The target was a TraR/DksA C4-type zinc finger protein from Streptosporangiales.

Target sequence: MVVRRSPVPGTHDRVTEQQSAAESLAADRADTLDRLAGLERERAAIIESSAAGTDDEHDPEGATLAFERQHLAALVSQARRHLAQIDAAMLRLAEGTYGECENCGRPISAARLAARPVTTSCINCASSR

Starting minibinder sequence: SEEERLIFQSMMPNEPLMQVLRSLRQARAAGNRAFVRVLRRLLRNYMGVMSRNQVRIFRAFAPEFLRQ

Co-folded model of the target and the binder:
Amino acid sequence: MVVRRSPVPGTHDRVTEQQSAAESLAADRADTLDRLAGLERERAAIIESSAAGTDDEHDPEGATLAFERQHLAALVSQARRHLAQIDAAMLRLAEGTYGECENCGRPISAARLAARPVTTSCINCASSR
Amino acid sequence: SEEERLIFQSMMPNEPLMQVLRSLRQARAAGNRAFVRVLRRLLRNYMGVMSRNQVRIFRAFAPEFLRQ
Repeated sequence: MVVRRSPVPGTHDRVTEQQSAAESLAADRADTLDRLAGLERERAAIIESSAAGTDDEHDPEGATLAFERQHLAALVSQARRHLAQIDAAMLRLAEGTYGECENCGRPISAARLAARPVTTSCINCASSR
Repeated sequence: SEEERLIFQSMMPNEPLMQVLRSLRQARAAGNRAFVRVLRRLLRNYMGVMSRNQVRIFRAFAPEFLRQ
């Protein structure tokens, strides 16, 4: 007989898997909030420097400041989107659909979920776009 | 592994990150050390919004962007 993973007969590993996913999402959420706060501070500092007239495009330092400002704005947007994705993944976990590919219904690999806990597509469906 | 490579590829449809990586490659080739420093700071920020496992995979598959 195959080795049992749970000491309780008839109980599946789903509760343990849901607890692990919830812990991973909560940690990701906390990390994302910390990152967002730091990015917002960096963005505010760059905007303040630009208002003081230090971003002359003919000055090499001004050109790199403008480039950095543009990317900090993108990073803030990305962090906010990620936060929304975490909240959506927590909802999928509560609904029992976490880890299922939304396109084909097959399980998303454990390695993929470990790398991108908020993903809703298996690697095959994601790469076909 | 093949699965990790596919995960790495799925991380790459991020046009702002790709712009930073392309610019970093170009700035290094041009010897523009000041711009390389800015680009490496930006790369660190983009990696900061990745999960820890995504950072591990990125580091394994794109080490050239992480060197000095």

All structures and outcomes here were computed from models of the binding interface, not measured.

The binder with V38E+N45F was predicted to fall far short of the starting design, which remained the incumbent. In binder helix 3, V38 had grazed the target's T64 and E68, while N45 had rested on its L39 and L75. The variant could not be placed reliably. A new carboxylate near E68 may have been repelled, or the phenyl ring may have been too large, but neither replacement was tested alone.

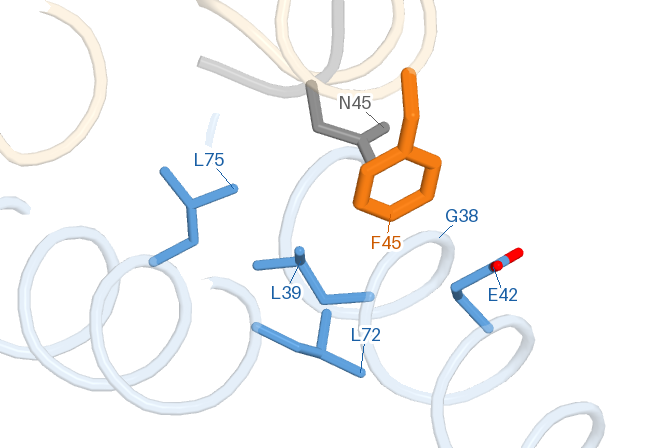
Binder replacement N45F, with the old side chain gray, the new one orange, and target residues including L39, E42, L72 and L75 blue. In every panel, a dashed line is a polar contact in that particular model; a bond that most other predictions lack is treated as absent in the text.

My guess from the models was that Y46W+Q54I left binding about unchanged, and the incumbent stayed. In helix 3, tryptophan gave up the tyrosine's hydrogen bond to target H71 and lay against target A74, L75 and Q78. In helix 4, isoleucine could not keep the glutamine's hydrogen bond to the target's A115 backbone. New packing, including binder V49 against L75, may have offset these losses.

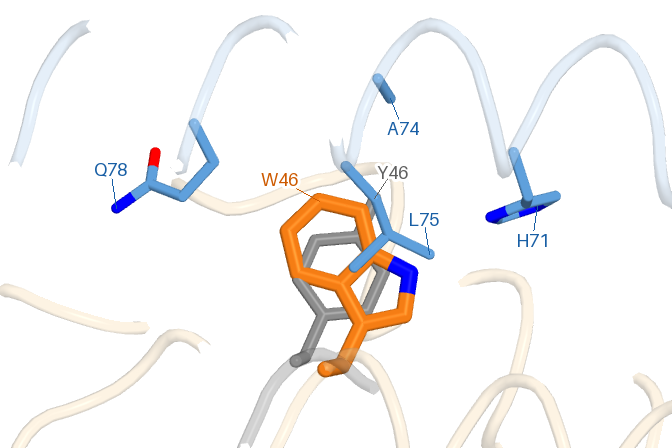
Binder replacement Y46W beside target H71, A74, L75 and Q78.

The L42R variant looked like a far worse binder than the incumbent in the predictions and was dropped. L42, in helix 3, had nestled against the target's F67, E68 and H71; with arginine, no dependable arrangement emerged. Despite the nearby glutamate, this partly aromatic patch probably could not accommodate a long, charged side chain.

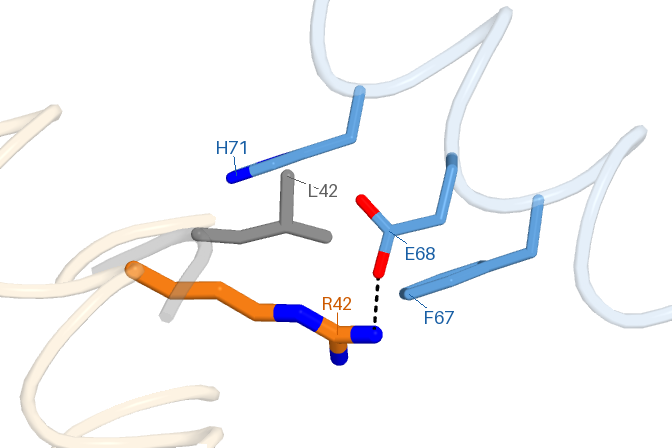
Binder replacement L42R with target F67, E68 and H71.

The binder with Q54H roughly matched the incumbent in predicted binding and was not kept. Histidine lost the hydrogen bond from helix 4 to the target's A115 backbone but leaned on both A115 and neighbouring R116, apparently an even trade.

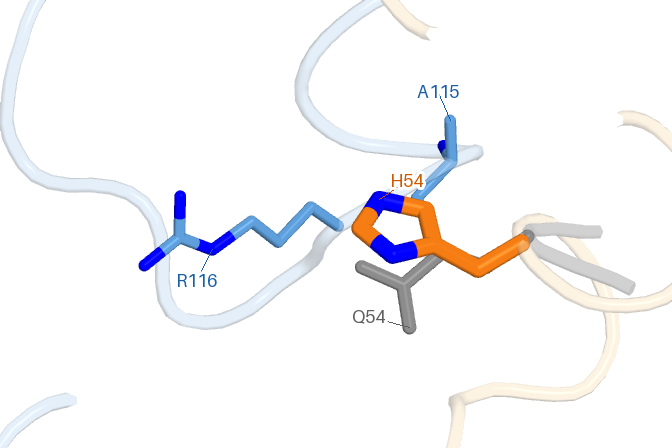
Binder replacement Q54H next to target A115 and R116.

My reading of the predictions was that P16T+R41K made little difference to binding, so the incumbent stood. In helix 2, proline's packing against target A74 gave way to a threonine hydrogen bond with target Q78. In helix 3, lysine preserved the positive charge and the salt bridge to target E68.

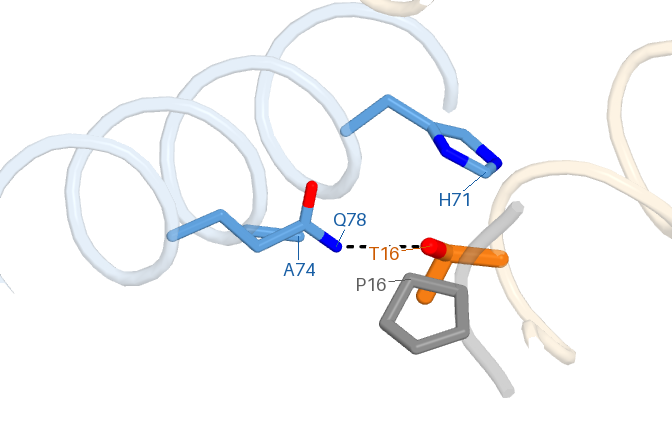
Binder replacement P16T near target H71, A74 and Q78.

The V49Q variant was modelled as a far better binder and became the incumbent. Valine, late in helix 3, had only brushed the target's L75 and Q78. Glutamine lay against target R35 and hydrogen-bonded to Q78. Its greater reach and polar tip seemed to suit this spot, outweighing the loss of binder Y46's packing against target H71.

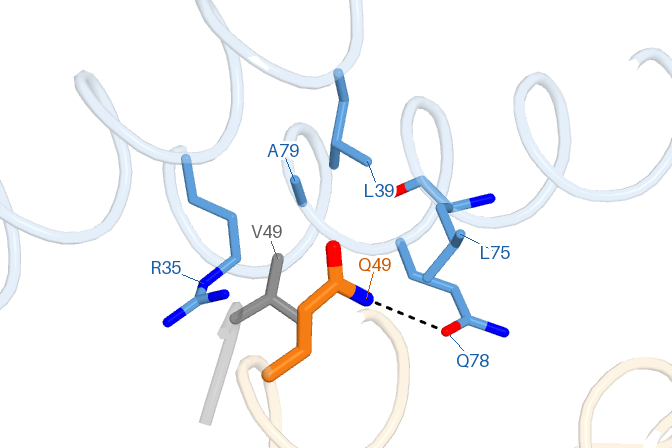
Binder replacement V49Q among target R35, L39, L75, Q78 and A79.

The binder with N14A+S23W+V38Y+G48E was predicted to underperform the incumbent badly and was discarded. Loop residue N14 had hydrogen-bonded to target Q78, and S23 in helix 2 had skimmed target F67. In helix 3, V38 had sat against target T64 and E68, and the G48 backbone had bonded to target R35. The design had no trustworthy placement. Removing a hydrogen-bonding amide while enlarging the other side chains could explain that, though no single replacement could be blamed.

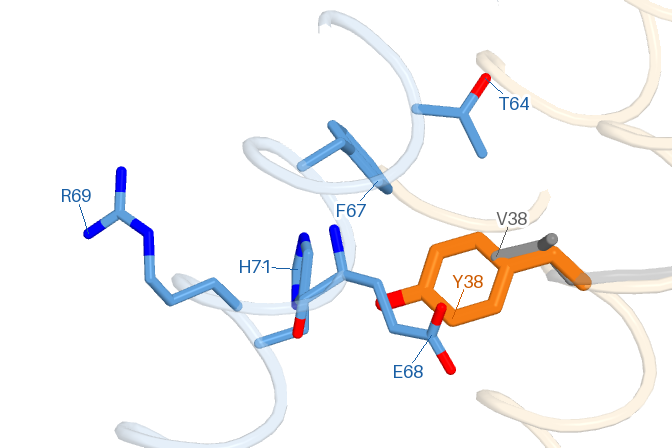
Binder replacement V38Y, overlaid on the earlier design's pose, with target T64, F67, E68, R69 and H71.

My guess from the models was that N45L+N53T strengthened binding, and both replacements were carried forward. Leucine met the same target residues as asparagine, L39 and L75, but offered them a nonpolar surface. In helix 4, threonine settled on target A114 and A115, where the incumbent's N53 had no consistent partner. Binder E3 and I7 also reached target A111, and binder R41 gained a salt bridge to target E42. Either replacement could have driven the gain.

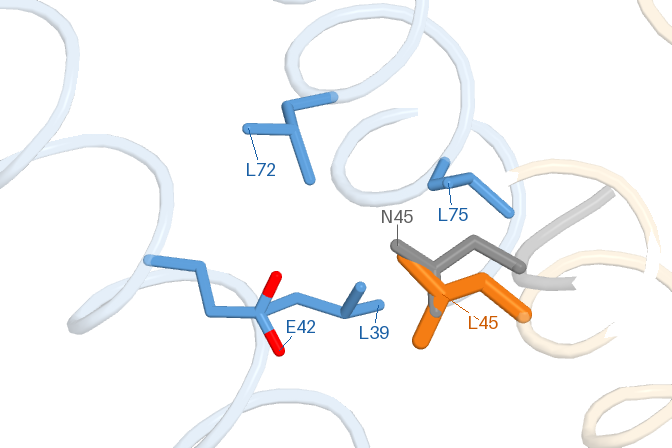
Binder replacement N45L facing target L39, E42, L72 and L75.

The L42F variant looked neither better nor worse than the incumbent in computed binding and was set aside. The ring kept contact with target E68 and H71, left F67, and reached L72 and L75. Binder V38 shifted from target T64 to F67, while binder Y46 stopped packing against H71. The site appeared to accept a larger hydrophobic group by redistributing contacts.

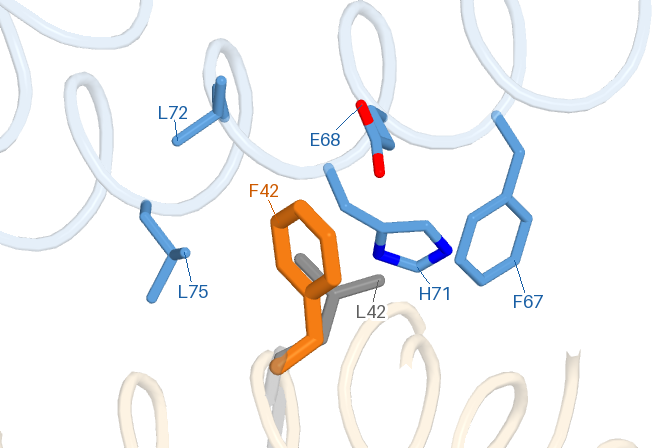
Binder replacement L42F amid target F67, E68, H71, L72 and L75.

The binder with P16V was predicted to trail the incumbent by a wide margin and was rejected. Valine lost proline's seat on target A74 and merely grazed target H71. The hydrogen bonds from binder N14 to target Q78 and from binder Q19 to H71 vanished, as did binder I7's packing against target A115. New hydrogen bonds from binder S10 and Q54 did not compensate. Proline may have held the start of helix 2 in place; the similarly shaped threonine had perhaps been tolerated because it could bond to Q78.

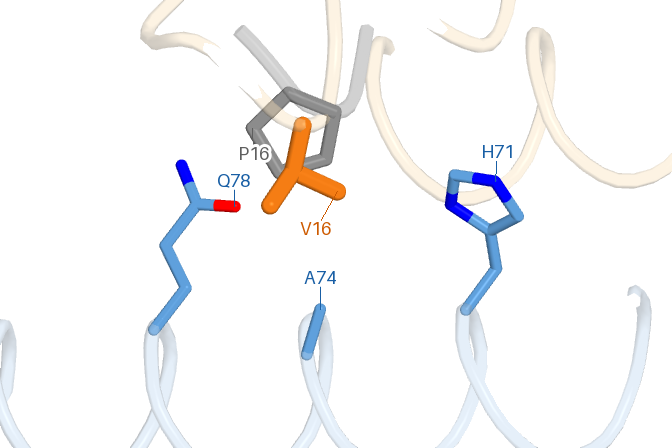
Binder replacement P16V alongside target H71, A74 and Q78.

My reading of the predictions was that Q49W weakened binding greatly, so glutamine stayed. Tryptophan spread across the target's T32, R35, Q78, A79 and H82, but gave up the Q78 hydrogen bond and the L75 contact. In binder helix 1, E3 and I7 lost target A111, and I7 also lost target A115. The bulky ring may have gained local contact by shifting the rest of the binder.

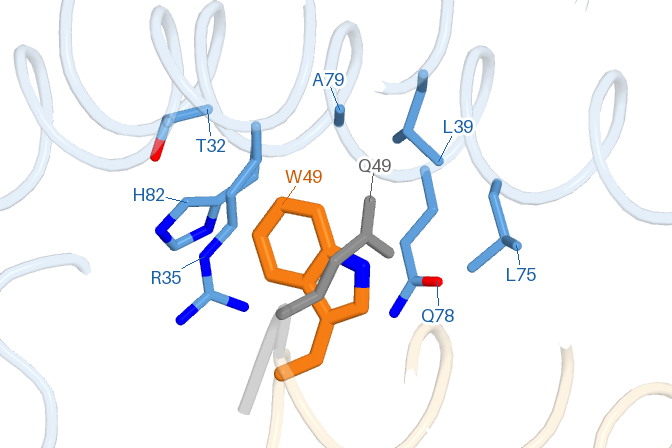
Binder replacement Q49W with target residues including T32, R35, Q78, A79 and H82.

The P13R+Q49G+M50F+Q54E variant looked like a better binder in the models and became the incumbent. E54 kept contact with target A115 and formed a salt bridge with target R116, which also hydrogen-bonded to the G49 backbone. Glutamine's contacts at position 49 were gone, binder Y46 left target Q78, and the backbone bond to target R35 passed from binder G48 to L45. R13, ending helix 1, only brushed target A126 and S127, and loop position 50 had no lasting contact before or after. Engaging R116 was a plausible source of the gain, but no replacement was isolated.

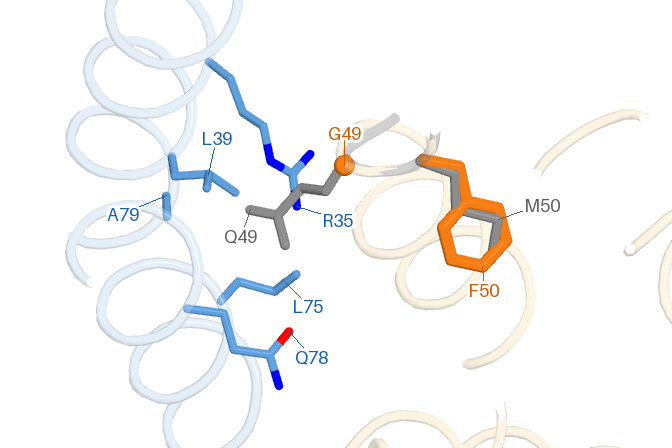
Binder replacements Q49G+M50F with target R35, L39, L75, Q78 and A79.

The binder with S10E+M18R+L42I+G49Q was predicted to be about level with the incumbent, which was retained. In helix 1, previously unengaged position 10 gained a salt bridge to target R112, while position 18 in helix 2 still lacked a partner. I42 kept leucine's contacts with target F67 and H71 and added E68. Q49 recovered target R35, L75 and Q78 in place of glycine's bond to R116, and binder T53 lost target A114. The gains and losses may have cancelled.

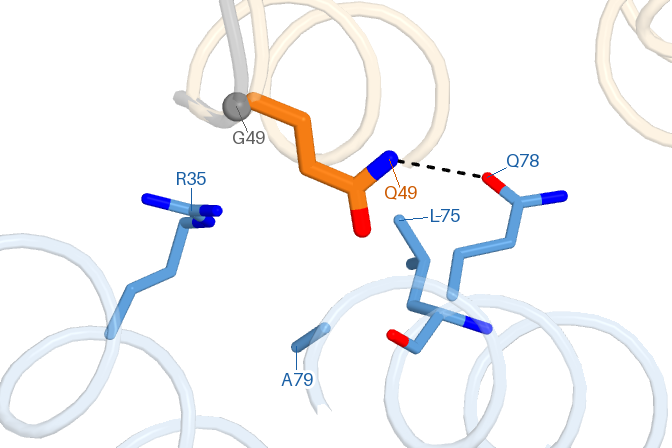
Binder replacement G49Q near target R35, L75, Q78 and A79.

My guess from the models was that R13L+L42V weakened binding, and neither replacement was kept. L13 lost arginine's faint touch on target A126 and S127. V42 still met target H71 but no longer F67. Because phenylalanine had also left F67 without penalty while reaching other residues, the likelier problem was valine's smaller surface, although R13L may have contributed.

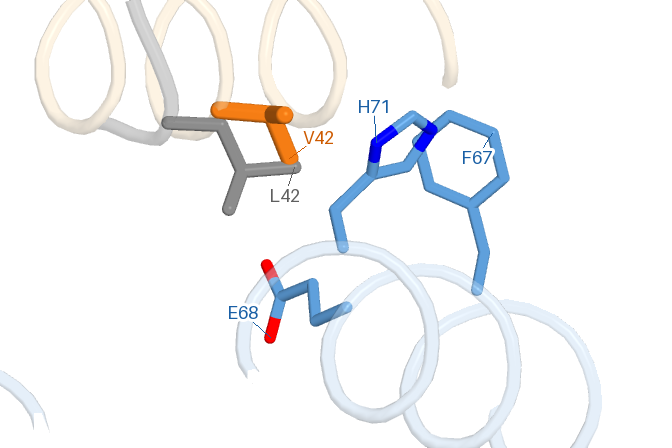
Binder replacement L42V beside target F67, E68 and H71.

The Y46M+G49K variant was modelled as a far worse binder than the incumbent and was dropped. Methionine kept target L75 but lost tyrosine's packing and hydrogen bond with target H71. Lysine bonded to target Q78, replacing glycine's link to target R116, while binder N14 lost Q78 and binder P16 lost target A74. Lysine may have displaced N14, or the missing ring may have loosened the fit.

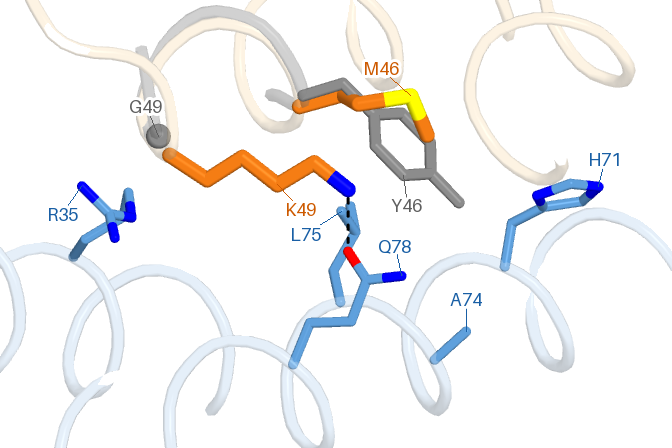
Binder replacements Y46M+G49K with target R35, H71, A74, L75 and Q78.

The binder with I7M+V20R was predicted to underperform the incumbent severely and was not adopted. I7 had rested on target A111 and A115, whereas methionine only skimmed R112, A115 and I123. V20, in helix 2, had pressed against target H71, which arginine hardly touched. Binder N14 and Q19 lost their hydrogen bonds, and P16 its packing. This suggested that arginine had unsettled helix 2, though the effects of the replacements could not be separated.

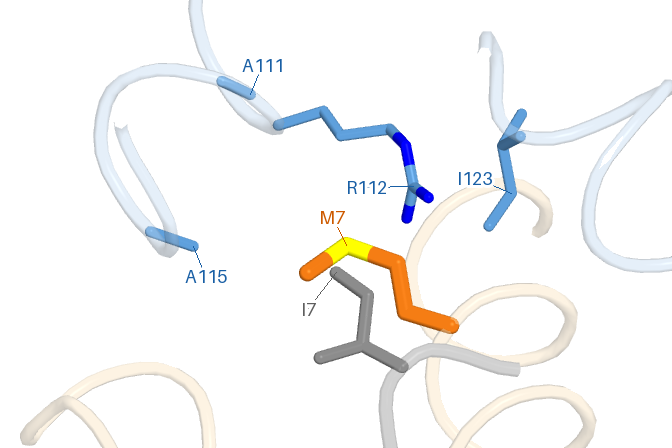
Binder replacement I7M among target A111, R112, A115 and I123.

The best design overall carried P13R+N45L+V49G+M50F+N53T+Q54E relative to the start. It was predicted to bind far better than the starting design, with a confidently modelled interface.

Final sequence: SEEERLIFQSMMRNEPLMQVLRSLRQARAAGNRAFVRVLRRLLRLYMGGFSRTEVRIFRAFAPEFLRQ

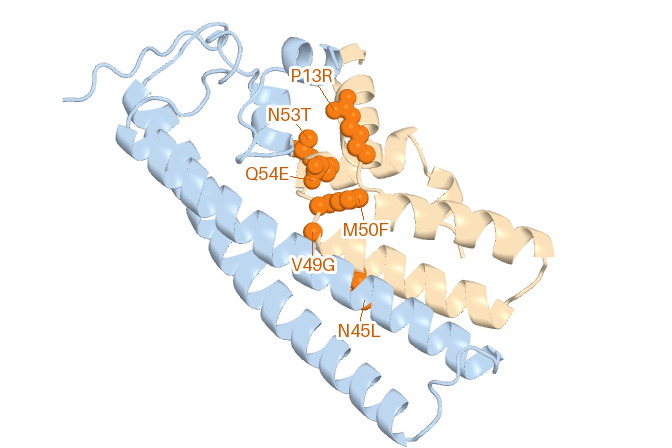
The whole final complex, with the target pale blue, the binder pale orange and the side chains that differ from the start as orange spheres.

The predictions favored a largely nonpolar binder face against the target helix bearing F67, H71 and L75. That meant leucine or a comparably substantial hydrophobic residue at binder position 42, leucine at 45 and an aromatic ring at 46, supported by V20, F35, V38 and L39. A positive side chain at 41 paired with target E42 and E68. Binder N14, P16 and Q19 met target Q78, A74 and H71, and losing several of these contacts together accompanied large predicted losses.

Around target A111 to R116, the models favored compact side chains at binder positions 7 and 53 and glutamate at 54, although that evidence came from combined replacements. Position 49 did best as glutamine reaching target Q78 or, alongside E54, as glycine with its backbone bonded to R116. The predictions disfavored arginine at 42, valine at 16 and tryptophan at 49, each tested alone. Less certainly, they argued against shrinking 42, removing the ring at 46, and placing large or charged side chains at 20 or 38.